Side-chain swaps in an antibody Fv against Teth39_0326

The starting design was an antibody Fv modelled across the helices of the UPF0291 protein Teth39_0326 from Thermoanaerobacter pseudethanolicus. All structures and binding changes described here were computed, not measured in a laboratory.

Target sequence: MITREMIDRINFLYHKSQTEGLTEEEKEEQKRLRQEYVKEIKERVRRELESIKYANNSCEHCGHDHHHHHHHHRH

Starting design: VH: EVTLKESGPALVKPTQTLTLTCTFSGFSLSTSDTEVGWIRQPPGKALEWLANIDWDDKKYYNPSLKNRLTISKDTSKNQVVLTMTNMDPVDTATYYCARFLDLIILVWGQGTMVTVSS VL: DIQMTQSPSSLSASVGDRVTITCLASEDVQDRLAWYQQKPGKAPKLLIYAAKNLLSGVPSRFSGSGSGTDYTLTISSLQPEDFATYYCQQGIGGTITFGGGTKVEIK

This is the structural model for those sequences.
């Protein structure tokens, strides 16, 4: 899952790499976070597209049955 | 459907402050992972990022413009507001608001043209 | 301040051609790179995020590749609707920089 903590750590390691440089342990952490970021951002984008799909399917009489389907919470 | 609409003046005089409002629907800034921000584009030129604000009220500014920019939100109205001080003719551009996911721009507004001239 | 250099700035090609657009970053952007398409008079649209990942609904003729400082957008078989300007964008370190754009003209 993309978290504020993951993004903050990625940005911190980036800025440190541009000023002080990274230790070998920090370089390994950066590689791991980069791979984890790619995995998690794909999942987050998928959920965004699914959310748009559910909103479009919330129209009355369109096979709605989420808690917002009951005839007129959204326009 | 996620939409964003920019509103504000079409014409601004040099030295004045520009205020732009983004009104959005289909999502809320009260949920985690939600960001809204601003990008501009001078006619015939490249895109330039201005500022972002997230659900936790954390703000991010283009470093070259940060002393001229202020971004704020009104979560109850689904609005984000950008102010840009000391406008100059070189700031003539189309201004877009957009929905961001970790600096990825997922949904763009239609844009509003702002002309800065005497 | 990360600088993004796009090349070429413009190109003309025929329907069916393979088109390659490059984006060079002044620093390693660690695959935090996106590609956008903009047609005249319209807002940009996202094509590719995290260097290589095609957004759902974008035609499979678009692909992204590269790593580090060198990234590439490829259109495998150019179509008439691909007439547009393309932008790369980096997002490392909490800031955003766009490339200068590549205008693709269809003959």
């Amino acid at each position: 899952m993309i978290t504020r903590e993951m993004i903050d750590r990625i940005n911190f390691l980036y800025h440190k790499s541009q000023t002080e440089g990274l230790t070998e342990e920090e370089k390994e952490e950066q590689k791991r976070l980069r791979q984890e970021y790619v995995k998690e951002i794909k999942e987050r984008v998928r959920r965004e597209l699914e959310s748009i799909k559910y909103a479009n399917n919330s129209c009355e009489h369109c096979g709605h049955d989420h808690h917002h389907h009951h005839h007129h919470h959204r326009h | 459907e996620v939409t964003l609409k920019e509103s504000g003046p079409a014409l601004v005089k040099p030295t004045q402050t520009l205020t732009l409002t983004c009104t959005f629907s289909g999502f809320s800034l009260s949920t985690s992972d939600t960001e809204v921000g601003w990008i501009r584009q001078p006619p015939g030129k490249a895109l330039e990022w201005l500022a972002n604000i997230d659900w936790d009220d954390k703000k991010y500014y283009n470093p070259s413009l940060k002393n001229r920019l202020t971004i704020s939100k009104d979560t109850s109205k689904n609005q984000v507001v950008l102010t840009m001080t000391n406008m100059d003719p070189v700031d003539t551009a189309t201004y877009y608001c957009a929905r961001f996911l970790d600096l990825i721009i997922l949904v763009w507004g239609q844009g509003t043209m702002v002309t800065v001239s005497s | 301040d990360i600088q993004m250099t796009q090349s070429p700035s413009s190109l003309s090609a025929s329907v069916g051609d393979r088109v390659t657009i490059t984006c060079l970053a002044s620093e390693d952007v660690q695959d935090r790179l996106a590609w956008y398409q903009q047609k005249p008079g319209k807002a940009p649209k996202l094509l590719i995020y995290a260097a290589k990942n095609l957004l759902s609904g974008v035609p499979s003729r678009f692909s992204g590749s590269g790593s580090g400082t060198d990234y590439t957008l490829t259109i495998s078989s150019l179509q008439p609707e691909d007439f547009a300007t393309y932008y790369c964008q980096q997002g490392i370190g909490g800031t955003i920089t766009f490339g200068g754009g590549t205008k693709v003209e269809i003959k």

Binder residues are marked heavy or light and numbered sequentially along each chain, not by an antibody scheme. Heavy CDR-H3 lay against the target helix running through Tyr37, Ile41, Arg44 and Glu48, while CDR-H2 met target Arg4 and Asp8. The light chain covered target Asn11, Tyr14 and His15 on one side and Lys42, Val45 and Leu49 on the other.

The first design combined heavy W55Y with light D31N. Heavy Trp55 in CDR-H2 had rested on target Arg4, and light Asp31 in CDR-L1 had formed a salt bridge with target Arg34. The predicted effect was neutral, so the start remained the running best. The tyrosine only grazed Arg4 and the asparagine found no steady partner, suggesting that neither original contact was essential.

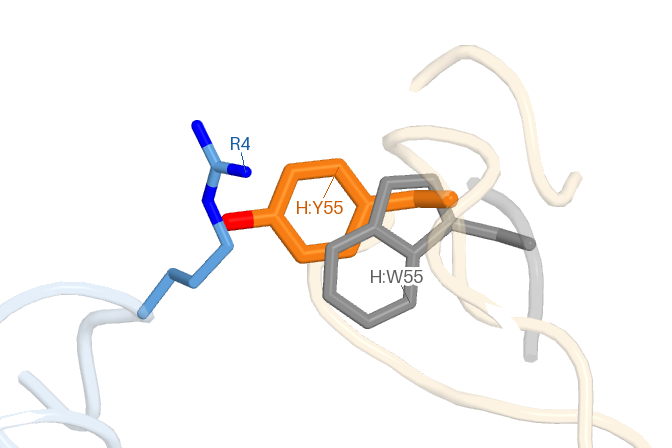
Heavy W55Y beside target Arg4, with the old side chain gray, the new one orange and the target blue. Only one of the repeated predictions is pictured each time, with dashes for its possible hydrogen bonds; only those that persist from model to model count as bonds in the text.

Light Q30D and N53Y came next. Light Gln30 had touched target Gln30 and Arg34, and light Asn53 in CDR-L2 had touched target Lys42. Predicted binding was essentially unchanged. The aspartate paired with Arg34 and the tyrosine spanned target Val38 and Lys42, but packing lost elsewhere may have offset these gains.

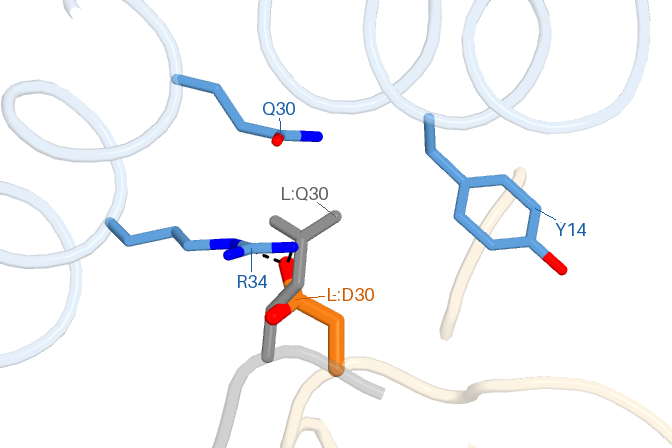
Light Q30D with target Tyr14, Gln30 and Arg34.

In CDR-L3, light I92W and G93S replaced an isoleucine lying against target Tyr14 and a glycine whose backbone hydrogen-bonded to target Asn11 and His15. The predicted effect was negative. Tryptophan reached target Ile10, Asn11 and Tyr14, while serine bonded only to His15. The extra bulk may have disturbed the close approach of the loop's backbone.

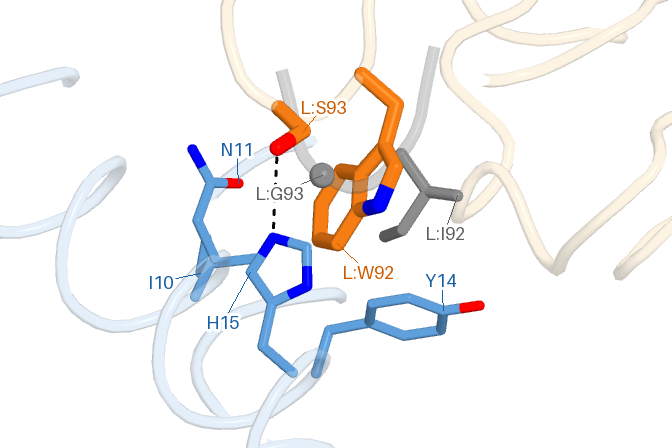
Light I92W and G93S with target Ile10, Asn11, Tyr14 and His15.

Heavy D102S was paired with light D31Y. Heavy Asp102 in CDR-H3 had both touched and hydrogen-bonded to target Tyr37, and light Asp31 had paired with target Arg34. This design had a negative predicted effect. It could not be placed reliably on the target, so no contacts were available to explain the loss or assign it to either swap.

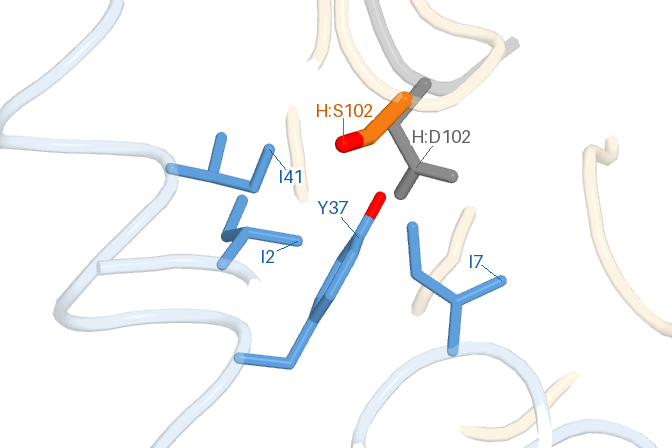
Heavy D102S with target Ile2, Ile7, Tyr37 and Ile41.

Another design carried heavy K58W and light L55Y. Heavy Lys58 in CDR-H2 had bridged to target Asp8 near the like charge of Arg4, and light Leu55 in CDR-L2 had met target Leu49. The effect on predicted binding was negative. Tryptophan lay on Arg4 and tyrosine on target Val45 and Leu49, but the Asp8 bridge disappeared, as did one between heavy Asp33 and target Arg44. The two rings may have shifted the fit.

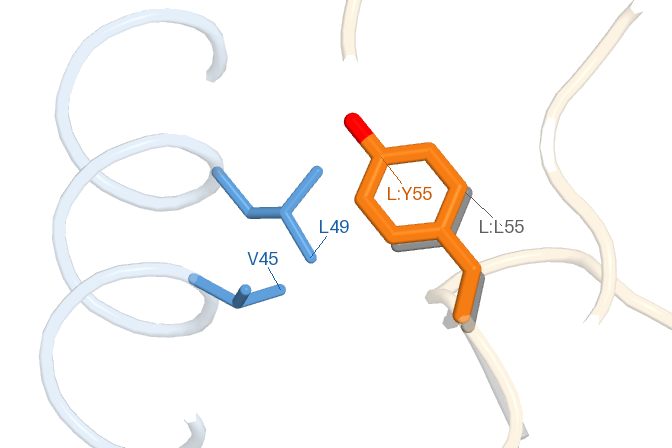
Light L55Y with target Val45 and Leu49.

Heavy K58E reversed the charge beside target Arg4 and Asp8, while light N53Q lengthened the amide touching target Lys42. The predicted effect was negligible. The glutamate turned to His73 in the target's tail, and the glutamine hydrogen-bonded to Lys42. The Asp8 bridge thus appeared dispensable, or at least replaceable.

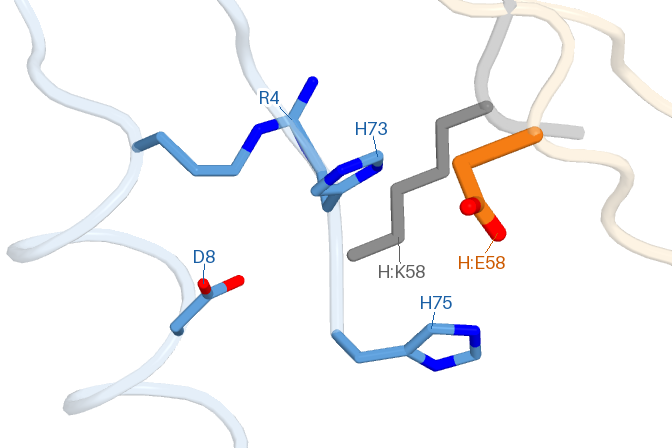
Heavy K58E with target Arg4, Asp8, His73 and His75.

Heavy D102F and light E27Y exchanged two acids for aromatics. Heavy Asp102 had hydrogen-bonded to target Tyr37, and light Glu27 in CDR-L1 to target Tyr14. Together they were neutral in prediction. Phenylalanine touched target Ile2, Ile7, Tyr37, Ile41 and Arg44, while tyrosine met target Tyr14, Ser17 and Gln18. Heavy Leu101 and Ile104 both lost Ile41, so the phenylalanine may simply have traded one set of nonpolar contacts for another.

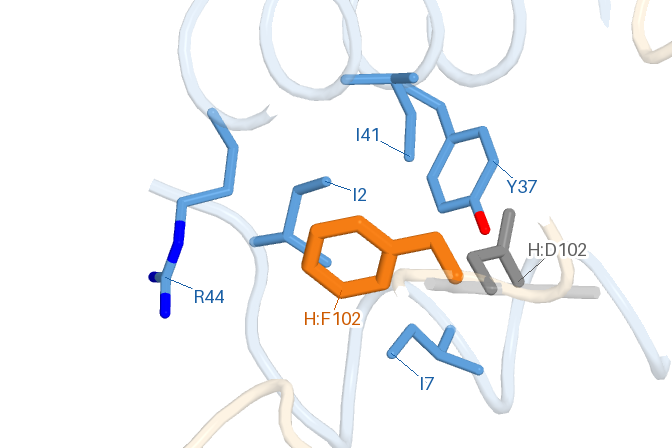
Heavy D102F with target Ile2, Ile7, Tyr37, Ile41 and Arg44.

Light R32W was then tried with light I92W. Light Arg32 in CDR-L1 had bonded to target Asn11 and leaned on Tyr37, while light Ile92 had met target Tyr14. The predicted effect was negative, and the start remained the running best. No dependable binding arrangement emerged. Crowding by two tryptophans was plausible, though there were no contacts to confirm it.

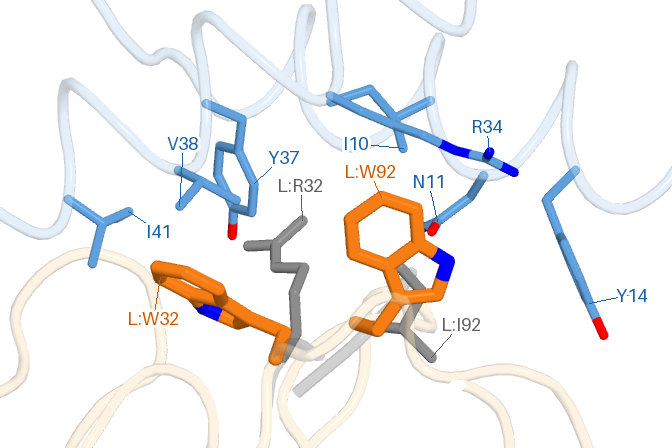
Light R32W and I92W, with the old binder overlaid on the new pose, near target residues including Asn11, Tyr14 and Tyr37.

Heavy D33L and light N53L introduced two leucines. Heavy Asp33 in CDR-H1 had formed a salt bridge with target Arg44, and light Asn53 had touched target Lys42. The predicted effect was positive, and this design became the running best. Heavy Leu33 settled against target Ile2 and Ile7, heavy Ser32 took up Arg44 through a backbone hydrogen bond, and light Leu53 stayed on Lys42. Heavy Lys58 lost its bridge to target Asp8. Covering the two isoleucines probably helped, although neither swap was tested alone.

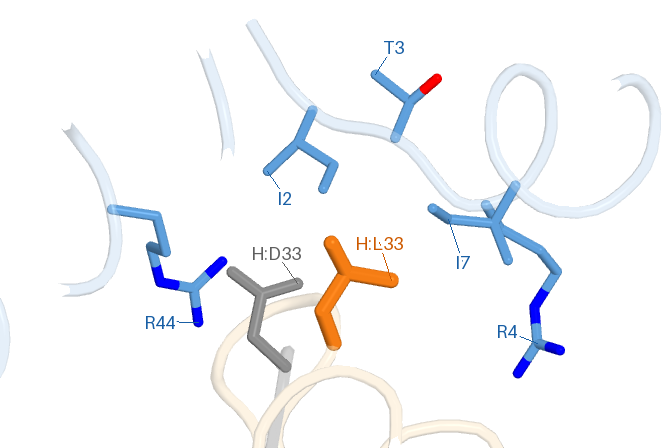
Heavy D33L with target Ile2, Thr3, Arg4, Ile7 and Arg44.

On that background came light Q30I and Y49I. Light Gln30 had only brushed target Tyr14, Gln30 and Arg34, whereas the framework residue light Tyr49 had covered target Ile41, Lys42 and Val45. The pair had a negative predicted effect. Light Ile30 met Tyr14 and Arg34, but light Ile49 fell short of Lys42, and hydrogen bonds to target Tyr14 and His15 were lost. The branched side chain may have covered the helix less well than the ring.

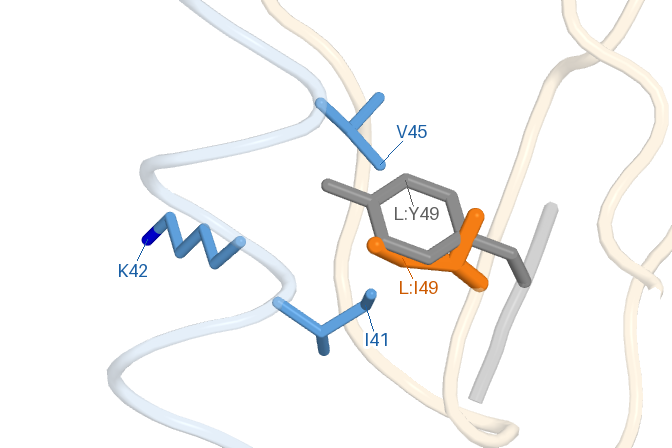
Light Y49I with target Ile41, Lys42 and Val45.

Light L55A and G94N altered the leucine against target Leu49 and a CDR-L3 glycine that skimmed target Asn11. Here the predicted effect was negative. Asparagine gained a hydrogen bond to Asn11, but alanine scarcely reached Leu49, and heavy Ile104 and light Tyr49 lost target Ile41. The new bond apparently did not repay the lost nonpolar packing.

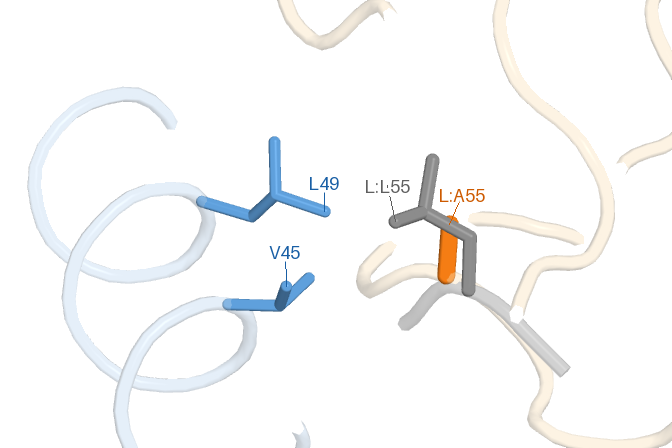
Light L55A with target Val45 and Leu49.

Heavy S32D and K58R followed. Heavy Ser32 in CDR-H1 had bonded to target Arg44 through the backbone, and heavy Lys58 had sat near target Arg4. With a positive predicted effect, both swaps entered the running best. The aspartate kept the backbone bond, while the arginine lay against Arg4 and restored the bridge to target Asp8. That bridge, or the added negative charge near Arg44, could have accounted for the gain.

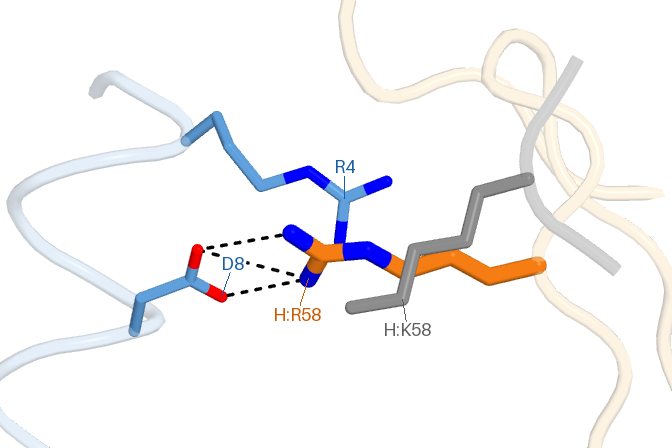
Heavy K58R with target Arg4 and Asp8.

Heavy R58K reverted the arginine contacting target Arg4 and Asp8, and light I92V trimmed the isoleucine on target Tyr14. The predicted effect was neutral, and neither swap was kept. Lysine held the Asp8 bridge and valine still met Tyr14, suggesting that both positions tolerated conservative changes.

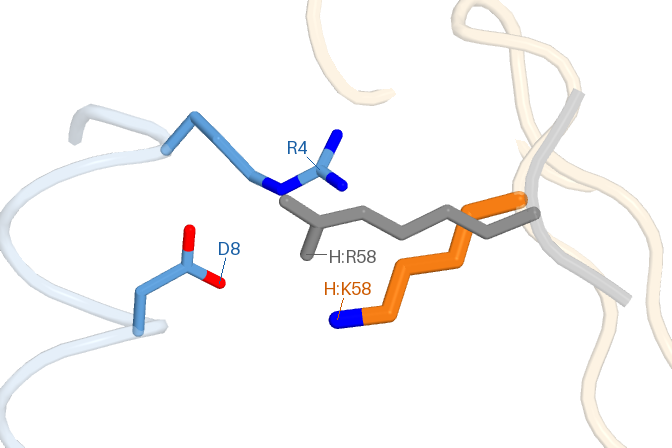
Heavy R58K with target Arg4 and Asp8.

Light E27L was combined with light I92V. Both old residues had engaged target Tyr14, the glutamate by a hydrogen bond and the isoleucine by packing. The predicted effect was positive, making this the running best. Leucine only grazed target Tyr14 and Gln18, and valine stayed on Tyr14, so the local contacts did not explain the gain. Hydrogen bonds appeared from heavy Tyr60 to target Arg4 and from light Arg32 to target Asn11, perhaps reflecting a small resettling of the Fv.

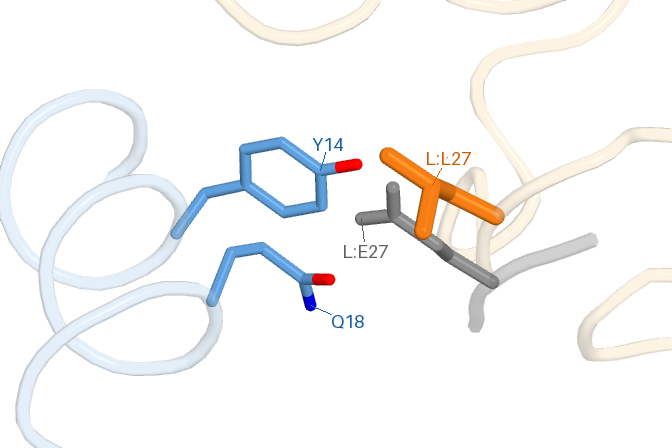
Light E27L with target Tyr14 and Gln18.

This design was the best overall, with a large positive predicted effect relative to the start. It carried heavy S32D, D33L and K58R and light E27L, N53L and I92V.

Final design: VH: EVTLKESGPALVKPTQTLTLTCTFSGFSLSTDLTEVGWIRQPPGKALEWLANIDWDDRKYYNPSLKNRLTISKDTSKNQVVLTMTNMDPVDTATYYCARFLDLIILVWGQGTMVTVSS VL: DIQMTQSPSSLSASVGDRVTITCLASLDVQDRLAWYQQKPGKAPKLLIYAAKLLLSGVPSRFSGSGSGTDYTLTISSLQPEDFATYYCQQGVGGTITFGGGTKVEIK

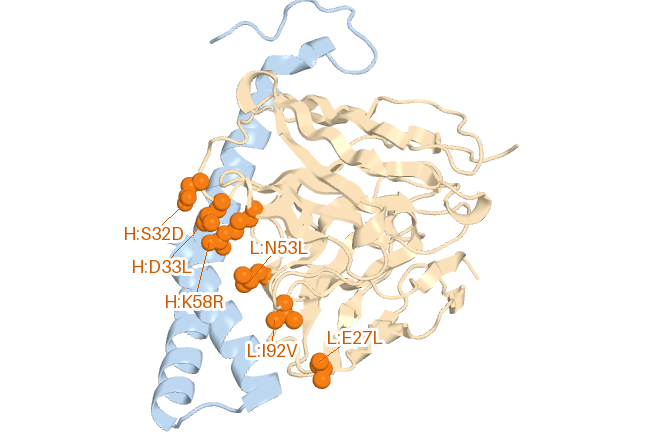
The final complex, with the target pale blue, the binder pale orange and the side chains that differ from the start as orange spheres.

The predictions favored nonpolar cover along the target helix from Ile41 to Leu49, supplied by heavy Leu101 and Ile104 and light Tyr49, Leu53 and Leu55, together with heavy Leu33 against target Ile2 and Ile7. Polar contacts framed this surface: a basic residue at heavy 58 met target Asp8, heavy Arg99 met Glu48, heavy Asp32 made a backbone bond to Arg44, and heavy Asp102 bonded to Tyr37. Near target Asn11, Tyr14 and His15, the favored arrangement was light Arg32, a modest aliphatic residue at light 92 and glycine at light 93.

Because swaps came in pairs, the warnings about single positions remained tentative. The predictions disfavored designs with tryptophan at light 32, light 92 or heavy 58, tyrosine at light 31 or 55, or smaller side chains at light 49, light 55 or heavy 102. Overall they favored medium-sized nonpolar side chains that preserved the existing fit over added aromatic bulk.